# Designing a minibinder against a TrmB-type protein

The target is a transcription regulator TrmB N-terminal domain-containing protein from Halobacteriales, possibly just one domain of it.

Target sequence: MNMAENDRERERNEGGEYVQERKPEDALAAMDPGEPYMTSEVANALDWPRRSTYTVLDHLAEDGKIRKKKPEARRVIWIRPE

Starting binder: QNPEFVFRIKKDGNVWPVALTEEQLKKLEEIAKKKGLTAREFLKWSLKMFLKEKGRVKDPKAFERYVKEMLAQ

In silico complex, binder last:
């Protein structure tokens, strides 16, 4: 008997190798220059979890590739430069 | 002839014009600056929020009126 047999949900991770490699370039490509986006809008366009999307966008902003702005309390938007 | 400043913002396959006087433009720029945005960026954000609240809007001047009312406060 093979005790290592396991029906874990590895398929999602492997079928989502896409998930293992969420490329910042894809997030940039989803944004029109000069257009302000909420995190949820980018996440929905890419079919990414919101938390992971925020992390990628925040790294892009730290790298100076997009701007992070807070026009209202508790509301962050992201703007790709023109 | 009175100067008029016109922004034309594309969204959802439509063009949303906002024609402002010089005084209105100054107020817009002041509000936008406080939020760390250019006037155009602020209008794009405002339009997104306006349409999210109002749903489908067929009158392209509805946004212009909304902006002018905001600037009159």
């Amino acid at each position: 008997m093979n005790m290592a047999e396991n029906d874990r949900e590895r398929e999602r991770n492997e079928g989502g190798e896409y998930v293992q490699e969420r490329k910042p370039e894809d997030a940039l490509a989803a944004m029109d220059p000069g257009e302000p986006y909420m995190t949820s809008e980018v996440a929905n366009a890419l079919d990414w979890p919101r938390r992971s999307t925020y992390t990628v966008l925040d790294h892009l902003a730290e790298d100076g590739k997009i701007r992070k702005k807070k026009p209202e309390a508790r509301r962050v938007i992201w703007i790709r430069p023109e | 002839q009175n100067p008029e400043f016109v922004f034309r913002i594309k969204k959802d396959g439509n063009v949303w014009p906002v024609a402002l006087t010089e005084e209105q433009l100054k107020k817009l720029e002041e509000i936008a600056k406080k939020k760390g945005l250019t006037a155009r960026e602020f209008l794009k954000w405002s339009l997104k929020m306006f349409l999210k609240e109002k749903g489908r809007v067929k009158d392209p001047k509805a946004f212009e009126r909304y902006v002018k009312e905001m600037l009159a406060q």

All structures and binding outcomes here are computer predictions, not measurements.

## The loop between the binder's helices

Problem: Binder Gly36 makes a backbone hydrogen bond to target Lys69. True or false: Gly36Gln binds less tightly than the starting design, our first parent.

Solution: True, predicted binding is weaker. The backbone bond survives, but binder Lys48 loses its salt bridge to target Glu35. The loop may need a backbone shape that glycine adopts most easily.

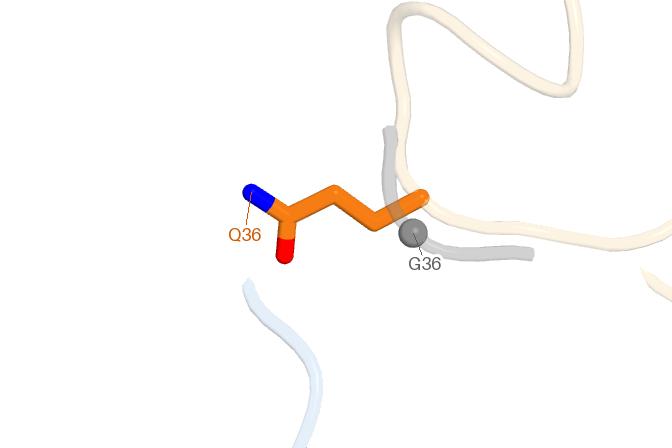
Gly36Gln, with no target residue near enough to draw; close-ups show old side chains in gray, new ones in orange and target residues in blue. Here and below, any dashes link polar atoms that lie close in one sampled model; the discussion ignores those that don't recur across predictions.

Problem: Is the smaller swap Gly36Ala, at that same contact with target Lys69, bad news for binding?

Solution: Yes, modelled binding falls. The hydrogen bond remains, so the contacts offer no explanation, but even a methyl group may strain this loop. Glycine stays.

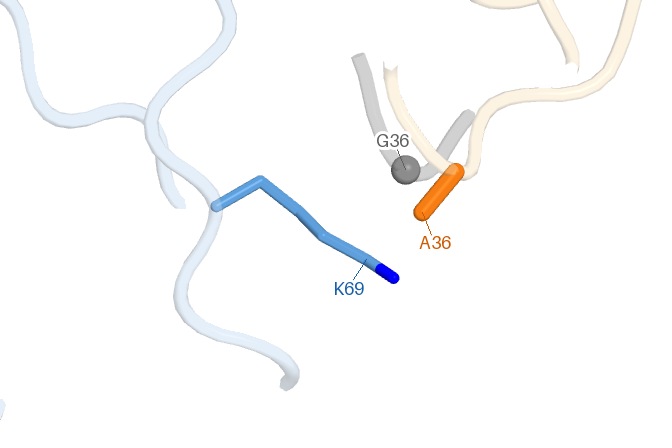
Gly36Ala beside target Lys69.

## The second helix and the adjoining loop

Problem: Binder Glu41 forms a salt bridge with target Arg67 and rests on Ile79. Binder Lys48 pairs with target Glu35 and Glu41 and hydrogen-bonds to the Pro36 backbone. Does Glu41Arg with Lys48Leu improve on the parent?

Solution: No, predicted binding declines sharply, and no reliable complex emerges. Arginine would face another positive charge, and leucine cannot form salt bridges, so either could be responsible.

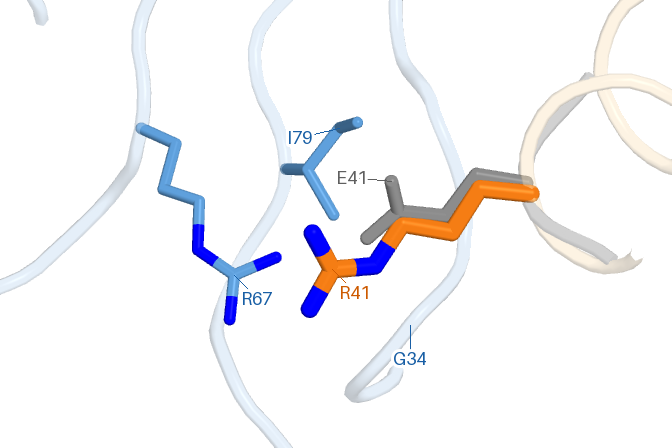
Glu41Arg, overlaid on the parent's pose, with target Gly34, Arg67 and Ile79.

Problem: Binder Leu37 lies against target Lys69. Should Leu37Val be avoided?

Solution: Yes, computed binding drops steeply, leaving the pose uncertain. Valine is shorter and branches near the backbone, so it probably cannot reach the lysine's hydrocarbon stem.

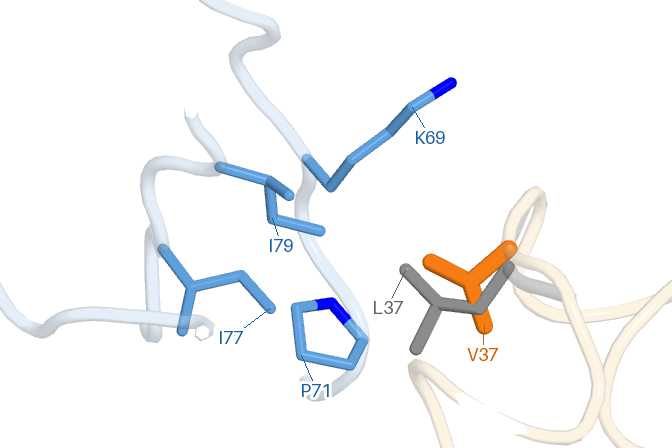
Leu37Val, overlaid on the parent's pose, with target Lys69, Pro71, Ile77 and Ile79.

Problem: Binder Trp45 touches target Pro36, Met38, Pro71, Arg75 and Ile77. True or false: Trp45Asp binds less tightly than the parent.

Solution: True, the predicted loss is large, with no dependable pose. A small, charged side chain likely leaves this mostly hydrophobic patch unfilled.

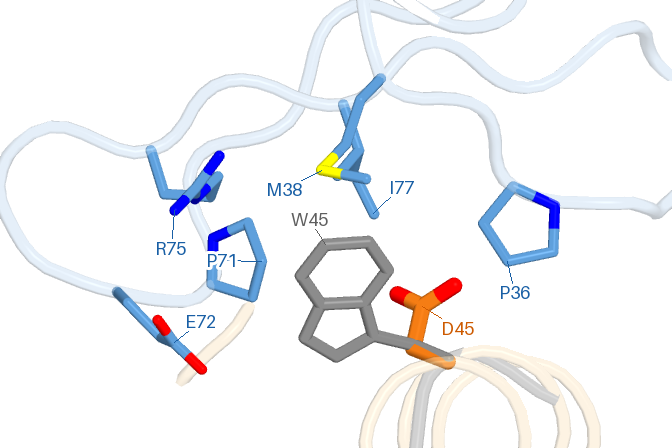
Trp45Asp, overlaid on the parent's pose, with target Pro36, Met38, Pro71, Glu72, Arg75 and Ile77.

Problem: Binder Glu41 pairs with target Arg67, and binder Lys44 leans on target Pro36. Is Glu41Trp with Lys44Val bad news?

Solution: Yes, expected binding is far weaker, and the binder cannot be placed with confidence. Removing the salt bridge is a plausible cause, though valine may contribute.

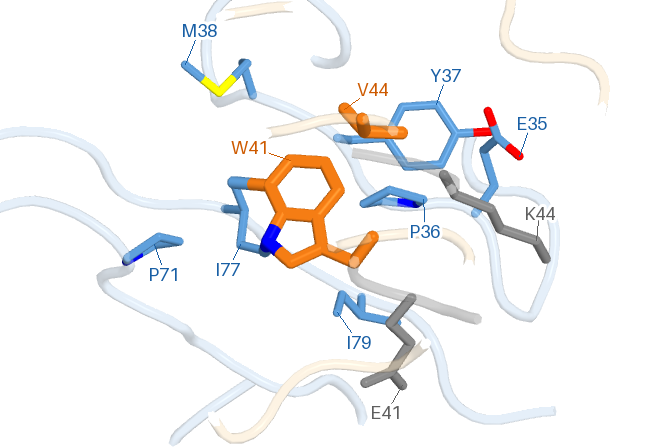
Glu41Trp and Lys44Val, with target residues including Glu35, Pro36, Met38, Ile77 and Ile79.

Problem: Binder Trp45 covers the patch around target Pro71 and Ile77. Does Trp45Tyr improve binding?

Solution: Yes, predicted binding improves, and this design becomes the parent. Tyrosine gives up target Pro36 and Met38, keeps Pro71, Arg75 and Ile77, and adds hydrogen bonds to Glu72 and Arg75. It seems to suit a hydrophobic patch with a polar rim.

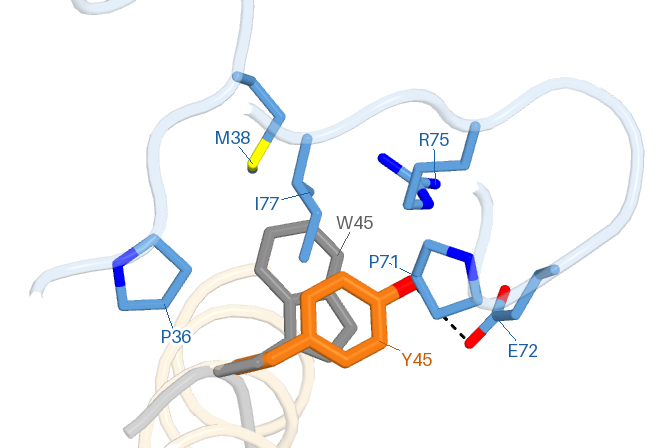
Trp45Tyr with target Pro36, Met38, Pro71, Glu72, Arg75 and Ile77.

## Contacts along both helices

Problem: Binder Lys35 rests on target Pro71 and hydrogen-bonds to its backbone, while binder Tyr45 bonds to target Glu72 and Arg75. Should Lys35Glu with Tyr45Phe be avoided?

Solution: Yes, modelled binding plunges, and no convincing pose remains. Both swaps remove a hydrogen-bond donor, and the glutamate may also repel target Glu72. Their effects cannot be separated.

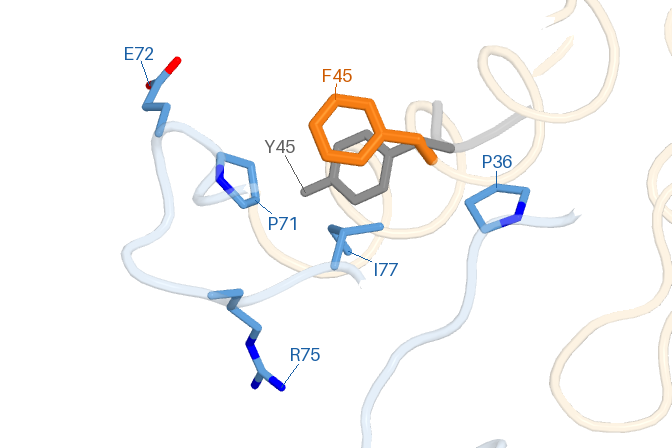
Tyr45Phe with target Pro36, Pro71, Glu72, Arg75 and Ile77.

Problem: Binder Glu41 meets target Arg67 and Ile79. True or false: Glu41Ala alone binds less tightly than the parent.

Solution: True, predicted binding is much weaker, with no trustworthy pose. This swap isolates the glutamate and suggests that its salt bridge and packing anchor the interface.

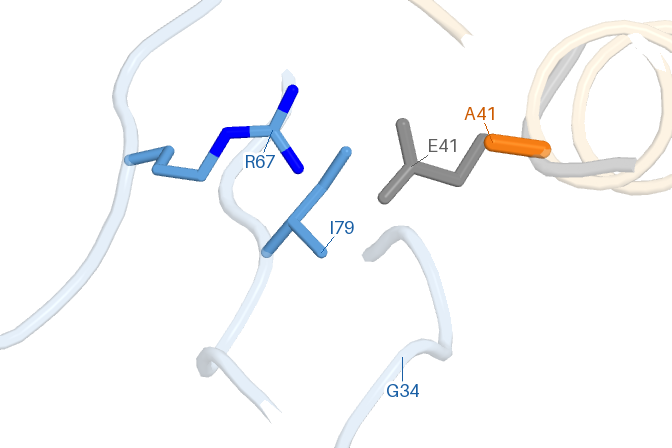
Glu41Ala, overlaid on the parent's pose, with target Gly34, Arg67 and Ile79.

Problem: Binder Lys44 touches only target Pro36. Is Lys44Phe bad news?

Solution: No, it is good news for predicted binding and joins Tyr45 in the new parent. The ring spreads over target Gly34, Glu35 and Pro36, probably covering that loop better than a flexible lysine. Binder Lys11 also gains a salt bridge to target Glu35, while binder Lys48 stops packing against target Glu41.

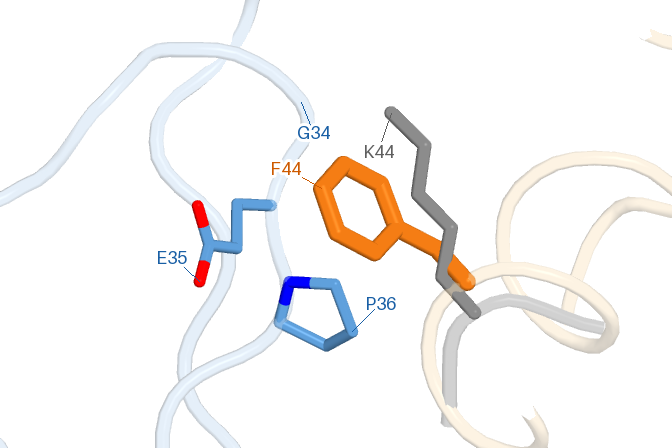
Lys44Phe with target Gly34, Glu35 and Pro36.

Problem: Binder Leu37 now touches target Lys69 and Ile77. Binder Tyr45 sits on target Pro71, Arg75 and Ile77 and bonds to Glu72. Does Leu37Asn with Tyr45Leu improve binding?

Solution: No, computed binding declines greatly, and the pose is unresolved. Asparagine makes a hydrophobic contact polar, while leucine lacks tyrosine's ring and hydroxyl. Either or both may matter.

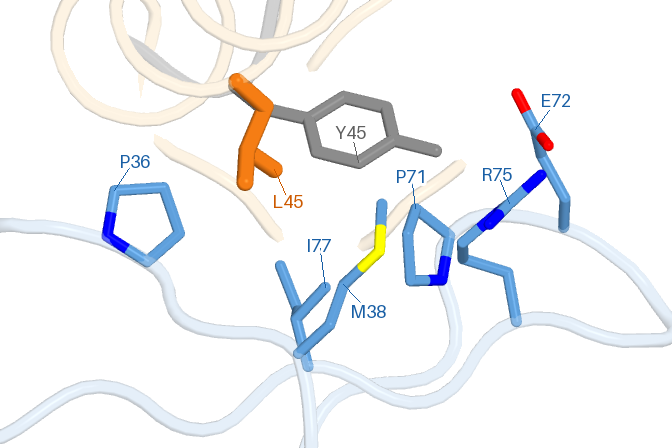
Tyr45Leu, overlaid on the parent's pose, with target Pro36, Met38, Pro71, Glu72, Arg75 and Ile77.

## Around the interface

Problem: Binder Ala19, in a strand, has no lasting contact with the target. Should Ala19Glu be avoided?

Solution: Not necessarily; it is predicted to be neutral, and the parent stays. Glutamate makes no stable contact either, so its charge probably lies too far away to matter.

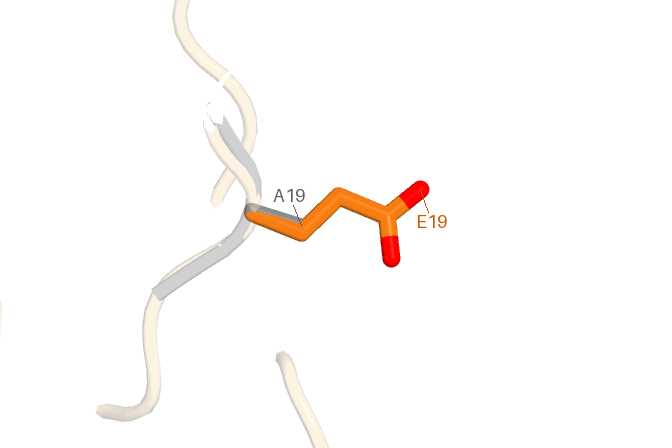
Ala19Glu, with no target residue near enough to draw.

Problem: Binder Lys54, in a loop, also lacks a steady target contact. True or false: Lys54Asn binds less tightly than the parent.

Solution: False; modelled binding is roughly equal, and the swap is not kept. Asparagine stays clear of the target. Binder Lys48 regains its packing on target Glu41, and the Lys11 bridge to target Glu35 disappears, suggesting that this bridge is dispensable.

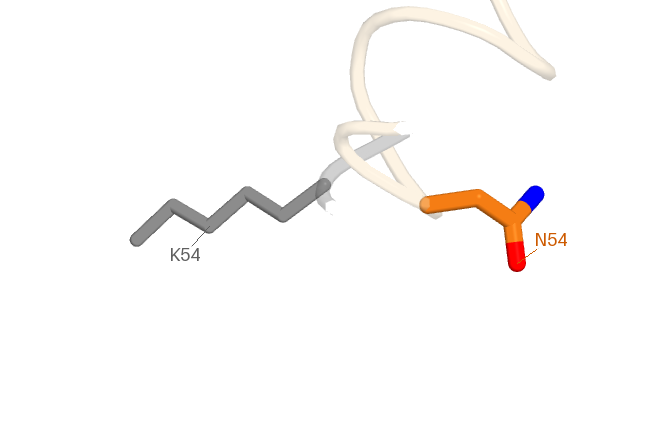
Lys54Asn, with no target residue in drawing range.

Problem: Neither Glu4 nor Val57, both in binder loops, touches the target consistently. Is Glu4Pro with Val57Ser bad news?

Solution: No, predicted binding improves, and both enter the parent. Neither new residue makes a steady contact. Binder Gly36 shifts its backbone bond from target Lys69 to Arg67, Lys48 packs against target Glu41, and the Lys11 bridge is lost. The benefit may come indirectly through the binder's shape, and neither swap can be credited alone.

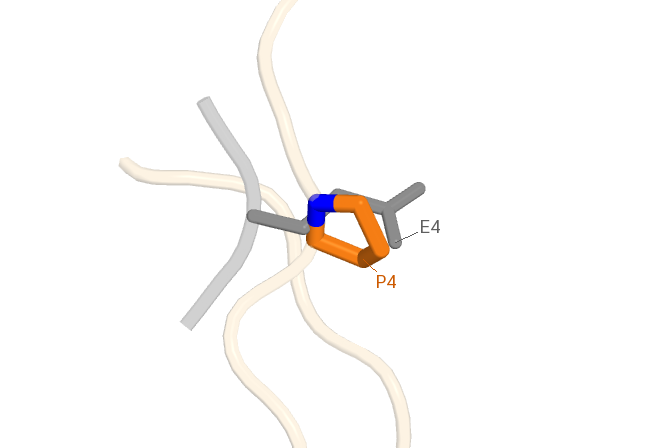
Glu4Pro, with no target residue near enough to draw.

## Facing target Pro71, Arg67 and Pro36

Problem: Binder Lys35 lies on target Pro71 and bonds to its backbone. Does Lys35Trp improve binding?

Solution: No, expected binding declines sharply. Tryptophan still touches Pro71 but loses the hydrogen bond, so packing alone seems insufficient. A like-charge approach between binder Lys52 and target Arg75 also vanishes, without making up the loss.

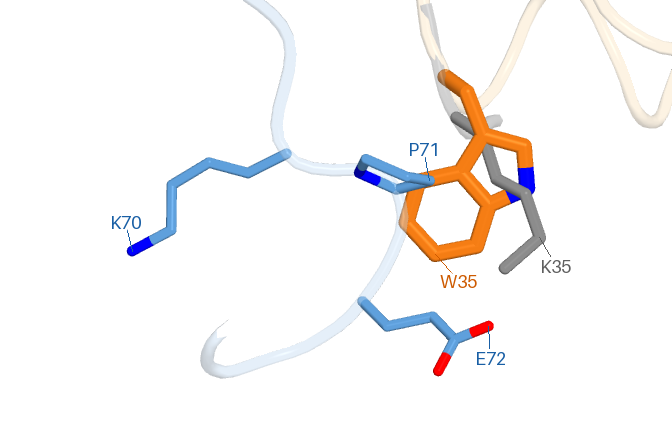
Lys35Trp with target Lys70, Pro71 and Glu72.

Problem: Binder Glu41 bridges to target Arg67 and touches Ile79. Should Glu41Asp be avoided?

Solution: Yes, predicted binding drops heavily. Aspartate keeps the charge and the Ile79 contact but loses the bridge, probably because it is one carbon shorter. Hydrogen bonds from binder Lys35, Gly36 and Tyr45 go too, and new salt bridges from binder Lys11 and Lys35 do not compensate.

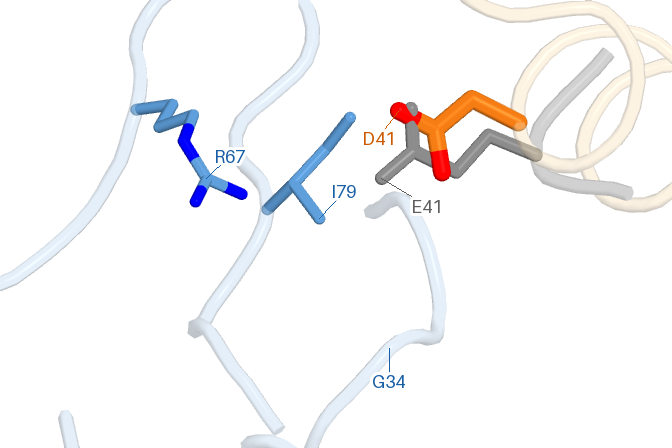
Glu41Asp with target Gly34, Arg67 and Ile79.

Problem: Binder Phe44 now covers target Glu35 and Pro36. True or false: Phe44Trp binds less tightly than the parent.

Solution: True, computed binding is far weaker. Tryptophan also reaches target Gly34, and binder Lys11 and Arg40 gain salt bridges. However, binder Lys35 loses its bond to target Pro71, Leu37 leaves target Ile77, and Gly36 switches back to target Lys69. The larger ring may shift the whole binder.

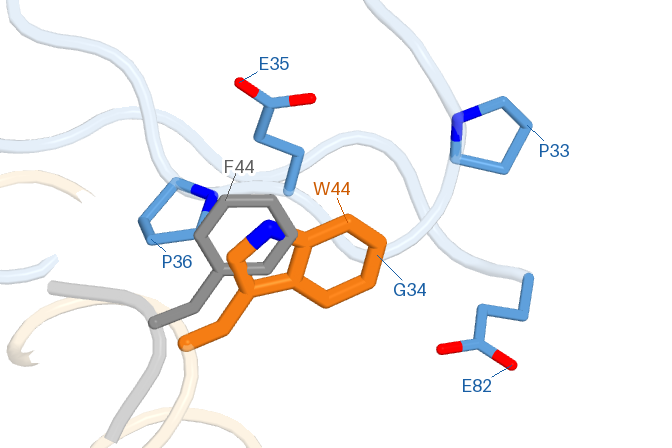
Phe44Trp with target Pro33, Gly34, Glu35, Pro36 and Glu82.

## The complex as a whole

The best design carries Glu4Pro, Trp45Tyr, Lys44Phe and Val57Ser. It is predicted to bind far better than the start, with a confidently modelled interface.

Final binder: QNPPFVFRIKKDGNVWPVALTEEQLKKLEEIAKKKGLTAREFLFYSLKMFLKEKGRSKDPKAFERYVKEMLAQ

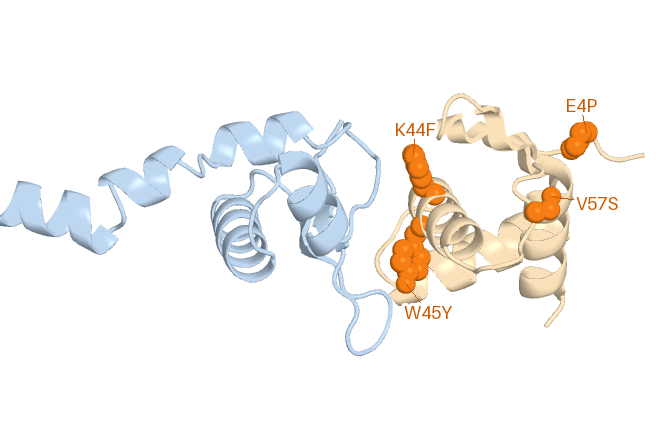
The final complex, with the target pale blue, the binder pale orange and the changed side chains as orange spheres.

The predictions favor two aromatic side chains on the binder's second helix: tyrosine at 45, packing on target Pro71, Arg75 and Ile77 and bonding to Glu72 and Arg75, and phenylalanine at 44, over target Glu35 and Pro36. Tryptophan does less well at both. Binder position 41 needs glutamate's charge and reach to meet target Arg67.

Nearby, the models favor a binder with lysine at 35 to bond to the target Pro71 backbone, glycine at 36, and leucine at 37 against target Lys69 and Ile77. Binder Lys48 pairs with target Glu35 and Glu41, and binder Met49 rests on target Met38 and Arg75, though neither was tested alone.

The predictions argue against adding a side chain at binder position 36, shortening 37 or 41, putting a small acid at 45, or trading the hydrogen bond at 35 for bulk.